# Fitting a minibinder to a DUF3859 domain

The surface this binder covers is a stretch of β-strands and their bordering loops, where hydrophobic side chains lie among charged groups and exposed backbone. It belongs to a DUF3859 domain-containing protein from Hyphomicrobiales.

Target sequence: MNDARSRALVAALAAALAASGFGAGTAAAHPTAEILDWGPIVGRRAPEAPLGTGGTGLAPAVPMSHQRYLDRTDAIEARLCRSFGVKLRILPGAGEPEPGAVVVRVLHPTFTGPDGATSAEDDFASAIVFGQTHVGFTFDHDWEMRPGDWTFVVAAGGAIVATKRFHVALPPPGSPTSDCGGGTS

The 94-residue starting binder: SVVEKLKKLYEEYPYDVTDEQIEEALEKIMEADSLEEAANIIAKQGAALDGEGLEEYFDILREKLSEKFSEEAIDLIIKLAKENVGKYSYNIFR

Here is the predicted structure of the unmutated complex.
Amino acid sequence: MNDARSRALVAALAAALAASGFGAGTAAAHPTAEILDWGPIVGRRAPEAPLGTGGTGLAPAVPMSHQRYLDRTDAIEARLCRSFGVKLRILPGAGEPEPGAVVVRVLHPTFTGPDGATSAEDDFASAIVFGQTHVGFTFDHDWEMRPGDWTFVVAAGGAIVATKRFHVALPPPGSPTSDCGGGTS
Amino acid sequence: SVVEKLKKLYEEYPYDVTDEQIEEALEKIMEADSLEEAANIIAKQGAALDGEGLEEYFDILREKLSEKFSEEAIDLIIKLAKENVGKYSYNIFR
């Protein structure tokens, strides 16, 4: 009987239920997350997939390996092929199995793709391996390079477990163009 | 040891793993109820590795699997794991 109420309270736990005193309790059964690293990233991206085939202008999500975080900063310069994101540790809820993946929603200023399609969010999933995952965004097109607040909302086990805001800005005028495609940096 | 080899491999991708985490992962594989279940566990645990790293991972796992399984069973487990690895999206950048 108590299981459904506890899980529903976790799923509905915007800050409103903290006022009821649950914030200090042992009742939370949902996963939690720790942000282990964040900021601009270099790494090895998967081979490029075809883009824009559905007329949307949106790129598919692609895996990365050998990630290295350059600085721990939430200030991101928008440049072609610049990647940024977070490294997460996910802890299972008390008595619950380890979740297999996170779901990520990236909230960003509105894109307008080459065919006129628009989007202010991108959703994807990322597998959890040894309680860890990396998630991020890469500027693959100039129309993705939108300055403003970019927010990663991360869910696991049906609960939001992390939120990370970045502040994206265009480079100063006269800045060098970015090197795209894996030349020397 | 198998544990040391796997730890070194995962740190290149880069996962912070302990000996205990690697030992638990291997235990789940060795306690699987079927060859298909073992292959699914192997595929899921290898999801974050790229093709070169996946091949090294499978080579290391053959050493561990040989403690319990025949060469023919190991070949089937690895074949099924390779077929299943594409089900998992890892370290995703949009």

The binder lays its C-terminal tail, residues 89–94, between the target's 59–67 loop and the neighboring strands. Its first two helices and their connecting loop gather around target F130. Every structure here, like every gain, loss or unchanged result, is computed rather than measured. Each mutant is built on the incumbent, the best design so far, and compared with it.

## 1. A48->S

What does a hydroxyl do on this binder loop? A48->S is predicted to leave binding about the same. Alanine rests against target V129, whereas serine finds no lasting partner, so that small contact seems to contribute little. The starting design remains the incumbent.

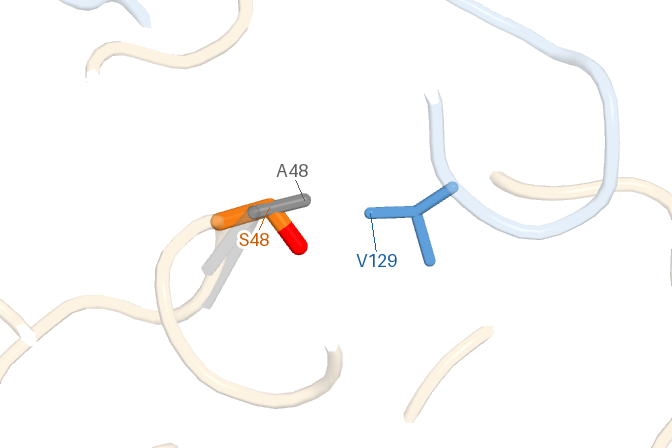
A48->S beside target V129, with the old side chain gray, the new one orange and target residues blue. These views use one predicted model apiece and draw its polar contacts as dashes; the description keeps to bonds found in a majority of the models.

## 2. Y10->F

Does the tyrosine in the binder's first helix need its hydroxyl? Predicted binding hardly moves with Y10->F, which is not kept. Either ring meets target F130, although binder A25 loses touch with that residue in the mutant. The hydroxyl appears dispensable.

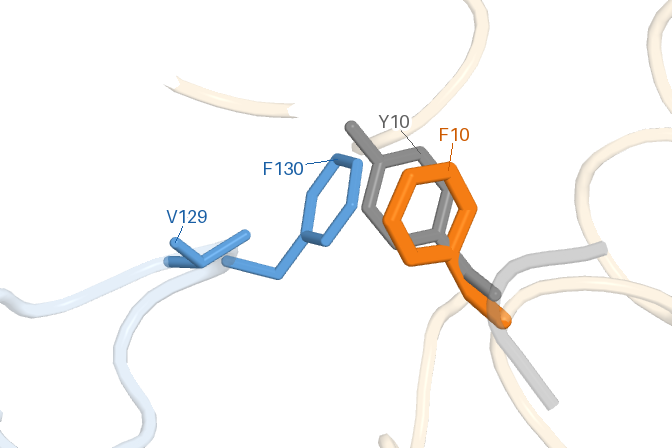
Y10->F with target V129 and F130.

## 3. V17->K

What happens when a charge enters the loop between the binder's first two helices? V17->K is predicted to weaken binding greatly, and valine stays. Lysine still reaches target F130, but binder I22 and A25 no longer do. A long, charged side chain probably disrupts the hydrophobic cluster around that ring.

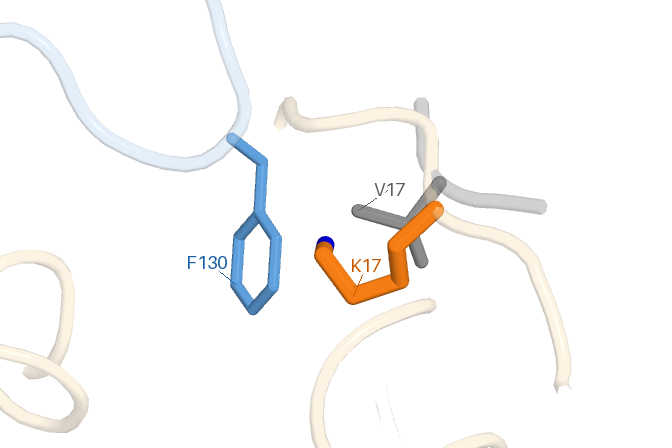
V17->K next to target F130.

## 4. S89->V

How does a branched side chain fare at the start of the binder's tail? S89->V makes no appreciable difference to predicted binding and is set aside. Valine keeps serine's main-chain hydrogen bond with target A127 and adds contact with target L51, apparently to little benefit.

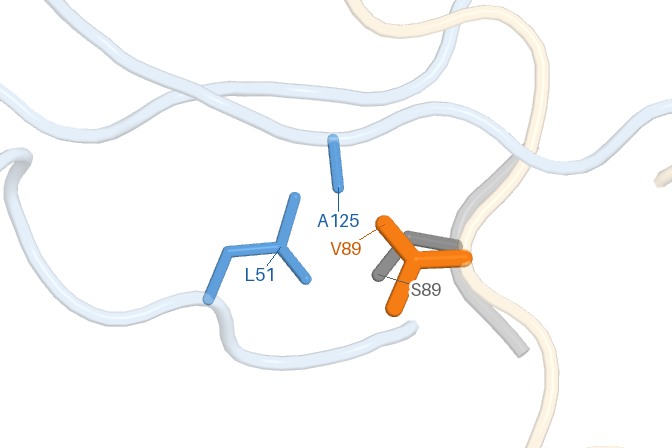
S89->V with target L51 and A125.

## 5. S89->Y

And a much larger residue in the same place? S89->Y is also predicted to be neutral, so the incumbent stands. Tyrosine lies against target L51, G52 and T53, while the backbone bond to target A127 persists. Touching more of a loop need not pay, perhaps because holding it still has a cost.

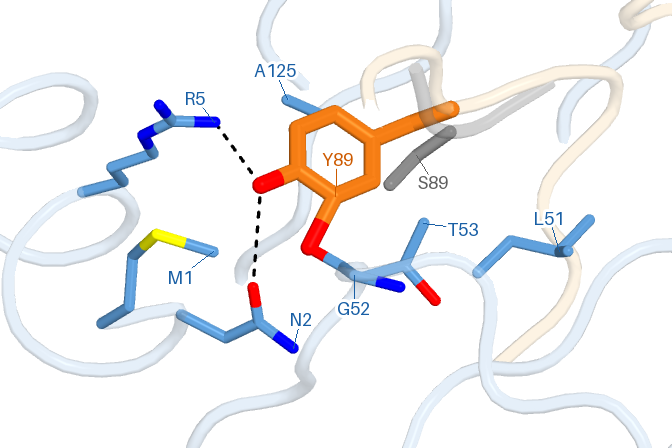
S89->Y with target residues including L51, G52, T53 and A125.

## 6. P14->Q

What follows from replacing the proline after the binder's first helix? With P14->Q, modelled binding is essentially unchanged, and proline is retained. Contact with target Q67 gives way to backbone hydrogen bonds to target K87 and H134. Binder Y90 also shifts from target P63 toward A127, I128 and V129. These exchanges may simply balance.

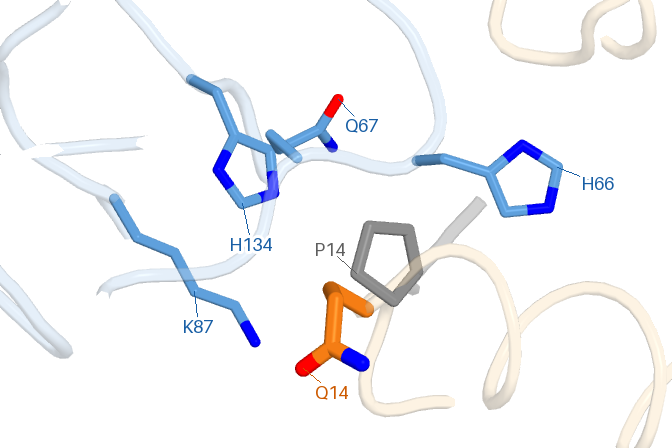
P14->Q among target H66, Q67, K87 and H134.

## 7. R94->V

How much does the binder's terminal arginine matter? R94->V leaves predicted binding roughly level and is not adopted. The salt bridge to target D122 and the hydrogen bond to target A59 disappear. Valine still touches target A61, F124 and F137, adds P60, and preserves backbone pairing with G136 and T138. Packing and main-chain bonds seem able to suffice here.

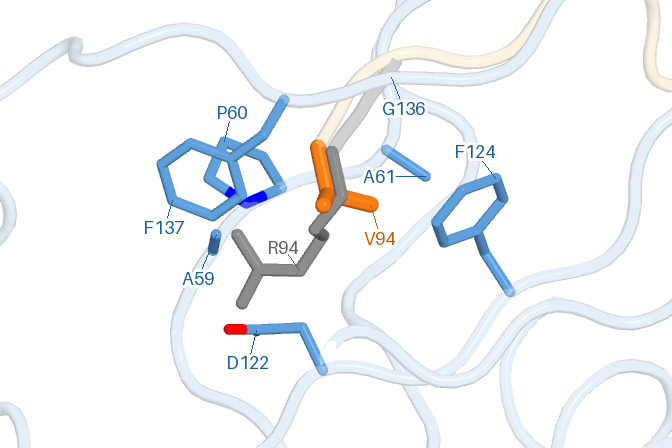
R94->V with target residues including A59, D122, F124 and F137.

## 8. N91->V

Should the middle of the binder's tail be polar or nonpolar? N91->V is predicted to strengthen binding, and this mutant becomes the incumbent. Asparagine's hydrogen bonds with target S126 and H134 go, while valine nestles against target A127 and H134 and keeps the backbone bond to M64.

The neighbors adjust too. Binder Y90 takes over from S89 in pairing with target A127, binder I92 loses its backbone bonds to target H134 and G136, and binder Y15 gains contact with target H134. A compact, β-branched residue plausibly suits the extended tail and is cheaper to bury than an amide.

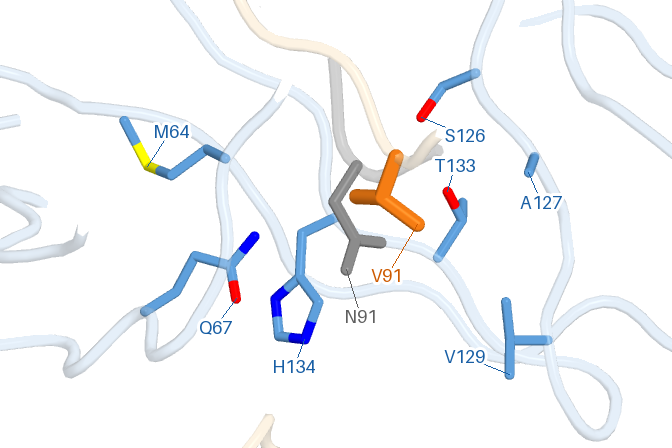
N91->V with target residues including M64, S126, A127 and H134.

## 9. Y15->F

Can phenylalanine stand in for this binder loop tyrosine? Y15->F is predicted to weaken binding, so tyrosine stays. Both rings touch target V129, Q132 and H134, and the contacts leave the preference for the hydroxyl unexplained.

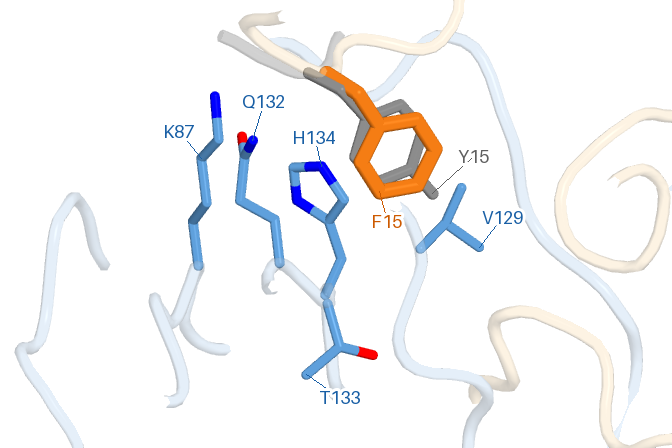
Y15->F with target K87, V129, Q132, T133 and H134.

## 10. F93->Y

What about the reverse substitution in the binder's tail? Weaker binding is predicted for F93->Y, and it is dropped. Phenylalanine sits among target I41, M64, Q67, S83, H134, V135 and G136. Tyrosine keeps these neighbors except S83. Its hydroxyl may be hard to accommodate in this partly hydrophobic pocket, a cost that a new salt bridge from binder R94 to target D140 apparently cannot cover.

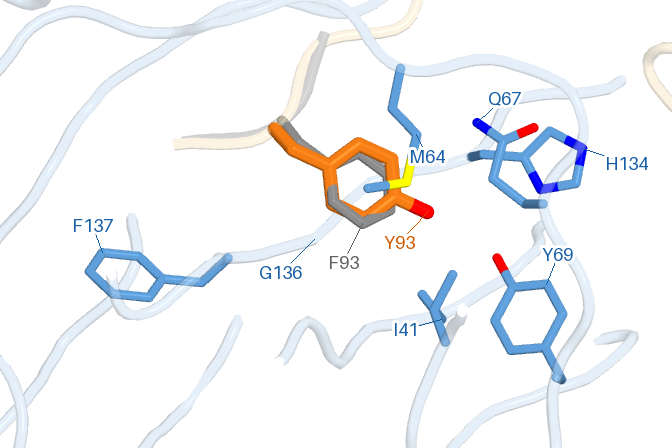
F93->Y with target residues including I41, M64, H134 and G136.

## 11. V91->M

How does a longer hydrophobic residue do at binder position 91? V91->M is predicted to weaken binding, leaving valine in place. Methionine gives up the backbone bond to target M64 and the packing against A127 and H134, and only grazes target T53, A125 and S126. Since valine outdoes both asparagine and methionine, shape probably matters alongside hydrophobicity.

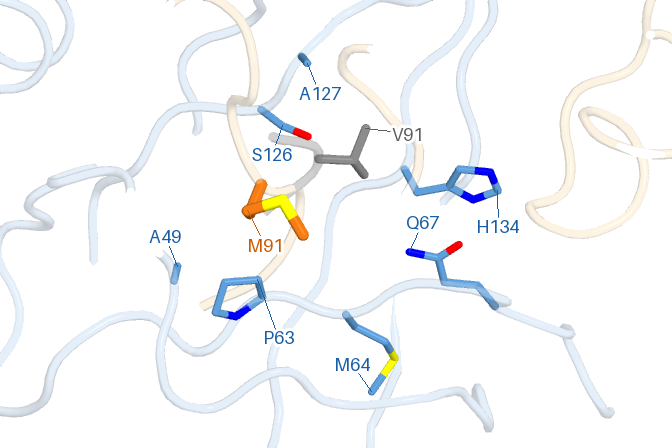
V91->M with target residues including M64, S126, A127 and H134.

## 12. V17->L

What if binder position 17 grows but stays nonpolar? The prediction for V17->L is weaker binding, and the incumbent holds. Leucine still meets target F130, and binder Q45 joins it, but binder Q21 and I22 lose their hold on the ring. Taken with lysine, this suggests that side chains longer than valine crowd the cluster.

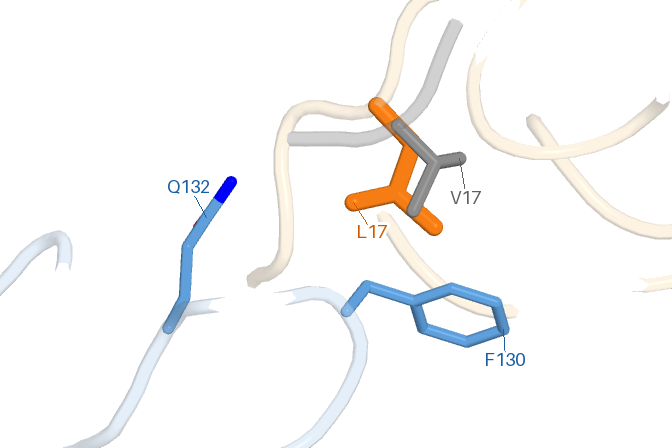
V17->L beside target F130 and Q132.

## 13. I92->L

Does moving a methyl branch in the binder's tail register? I92->L is predicted to strengthen binding and joins N91->V in the incumbent. Leucine retains target A61, V62 and P63 and the backbone hydrogen bond to S126, while shedding isoleucine's packing against target F124, A125 and S126. The contacts alone do not explain the gain, though leucine may fit the target loop with less strain.

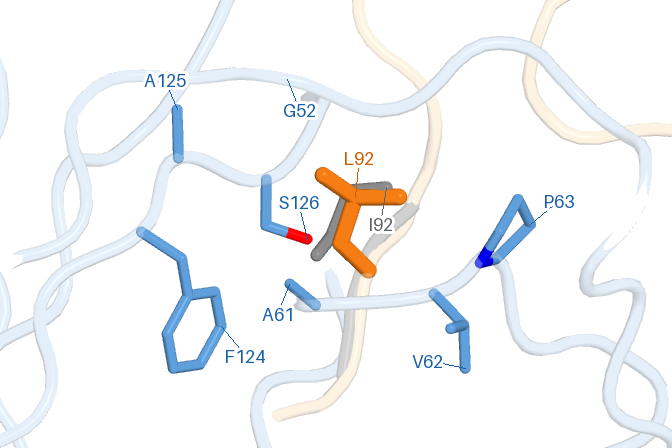
I92->L with target residues including A61, V62, P63 and F124.

## 14. Y13->L

Is an aliphatic residue interchangeable with a ring at binder loop position 13? Y13->L is predicted to weaken binding and is discarded. Tyrosine lies against target S65 and H66, whereas leucine makes no persistent contact. Binder I22 and A25 also part from target F130, so the tyrosine may help position the neighboring helix.

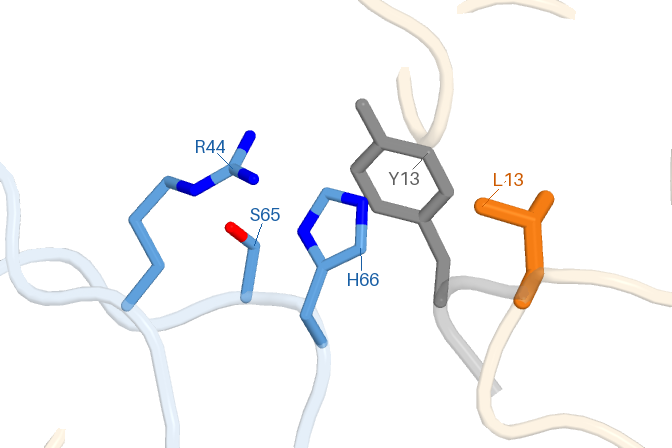
Y13->L with target R44, S65 and H66.

## 15. L92->H

What does a polar ring do at binder position 92? L92->H weakens predicted binding, and leucine remains. Histidine keeps leucine's partners, touches target G52 and F124, and hydrogen-bonds to the target backbone at P50, G52 and A125. Those bonds may not repay the cost of stripping water from the ring. As with isoleucine, broader contact does not mean a better fit.

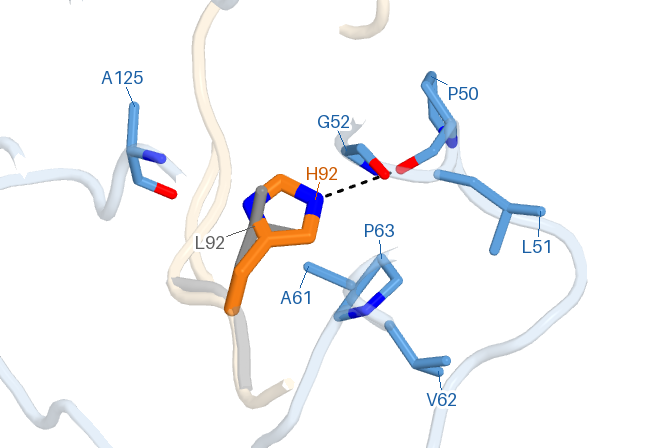
L92->H with target residues including P50, G52, P63 and A125.

## 16. S89->G

What if binder position 89 has no side chain? S89->G is predicted to strengthen binding and is carried forward. Serine in the incumbent leans on target A127, which glycine merely brushes. Binder F93 regains target Q67, a contact lost with I92->L, while binder Y15 and D50 lose contacts with target V129 and S65, respectively. Valine and tyrosine are neutral here in the starting design, so glycine's advantage may lie in backbone freedom that lets the tail settle.

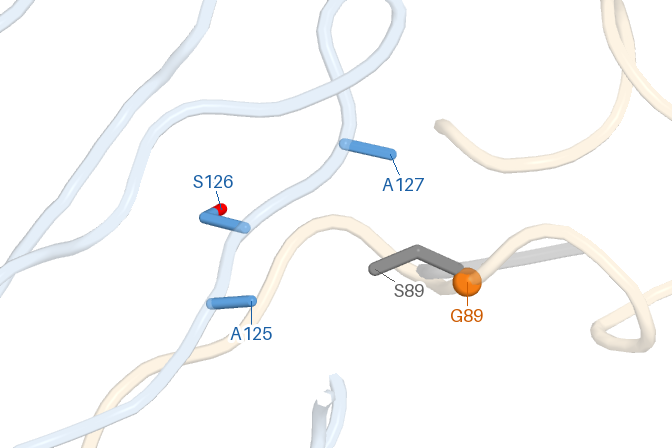
S89->G with target A125, S126 and A127.

## What this target wants

The best design overall carries S89->G/N91->V/I92->L. It is predicted to bind far more strongly than the starting design, and its interface is modelled with confidence.

Final sequence: SVVEKLKKLYEEYPYDVTDEQIEEALEKIMEADSLEEAANIIAKQGAALDGEGLEEYFDILREKLSEKFSEEAIDLIIKLAKENVGKYGYVLFR

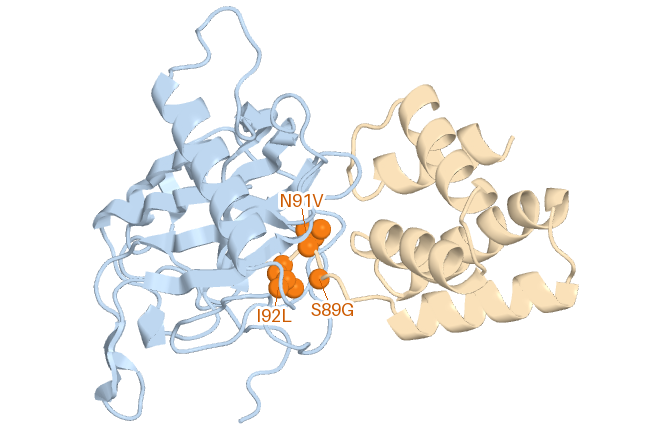
The final complex, with the target pale blue, the binder pale orange and side chains that differ from the start as orange spheres.

The predictions favor a binder tail that pairs with the target's backbone and presents well-shaped nonpolar side chains: compact V91 against target A127 and H134, L92 against target A61 through P63, and F93 in the pocket by target I41 and M64. Glycine is preferred at binder position 89, while position 94 accepts arginine or valine.

Away from the tail, they favor a small hydrophobic binder V17 that leaves room for Q21, I22 and A25 around target F130, together with tyrosines at binder positions 13 and 15. Binder positions 10, 14 and 48 tolerate the substitutions tried.

The binder changes they disfavor are charge or extra length at 17, leucine at 13, loss of the hydroxyl at 15, a long flexible chain at 91, and polar rings at 92 or 93.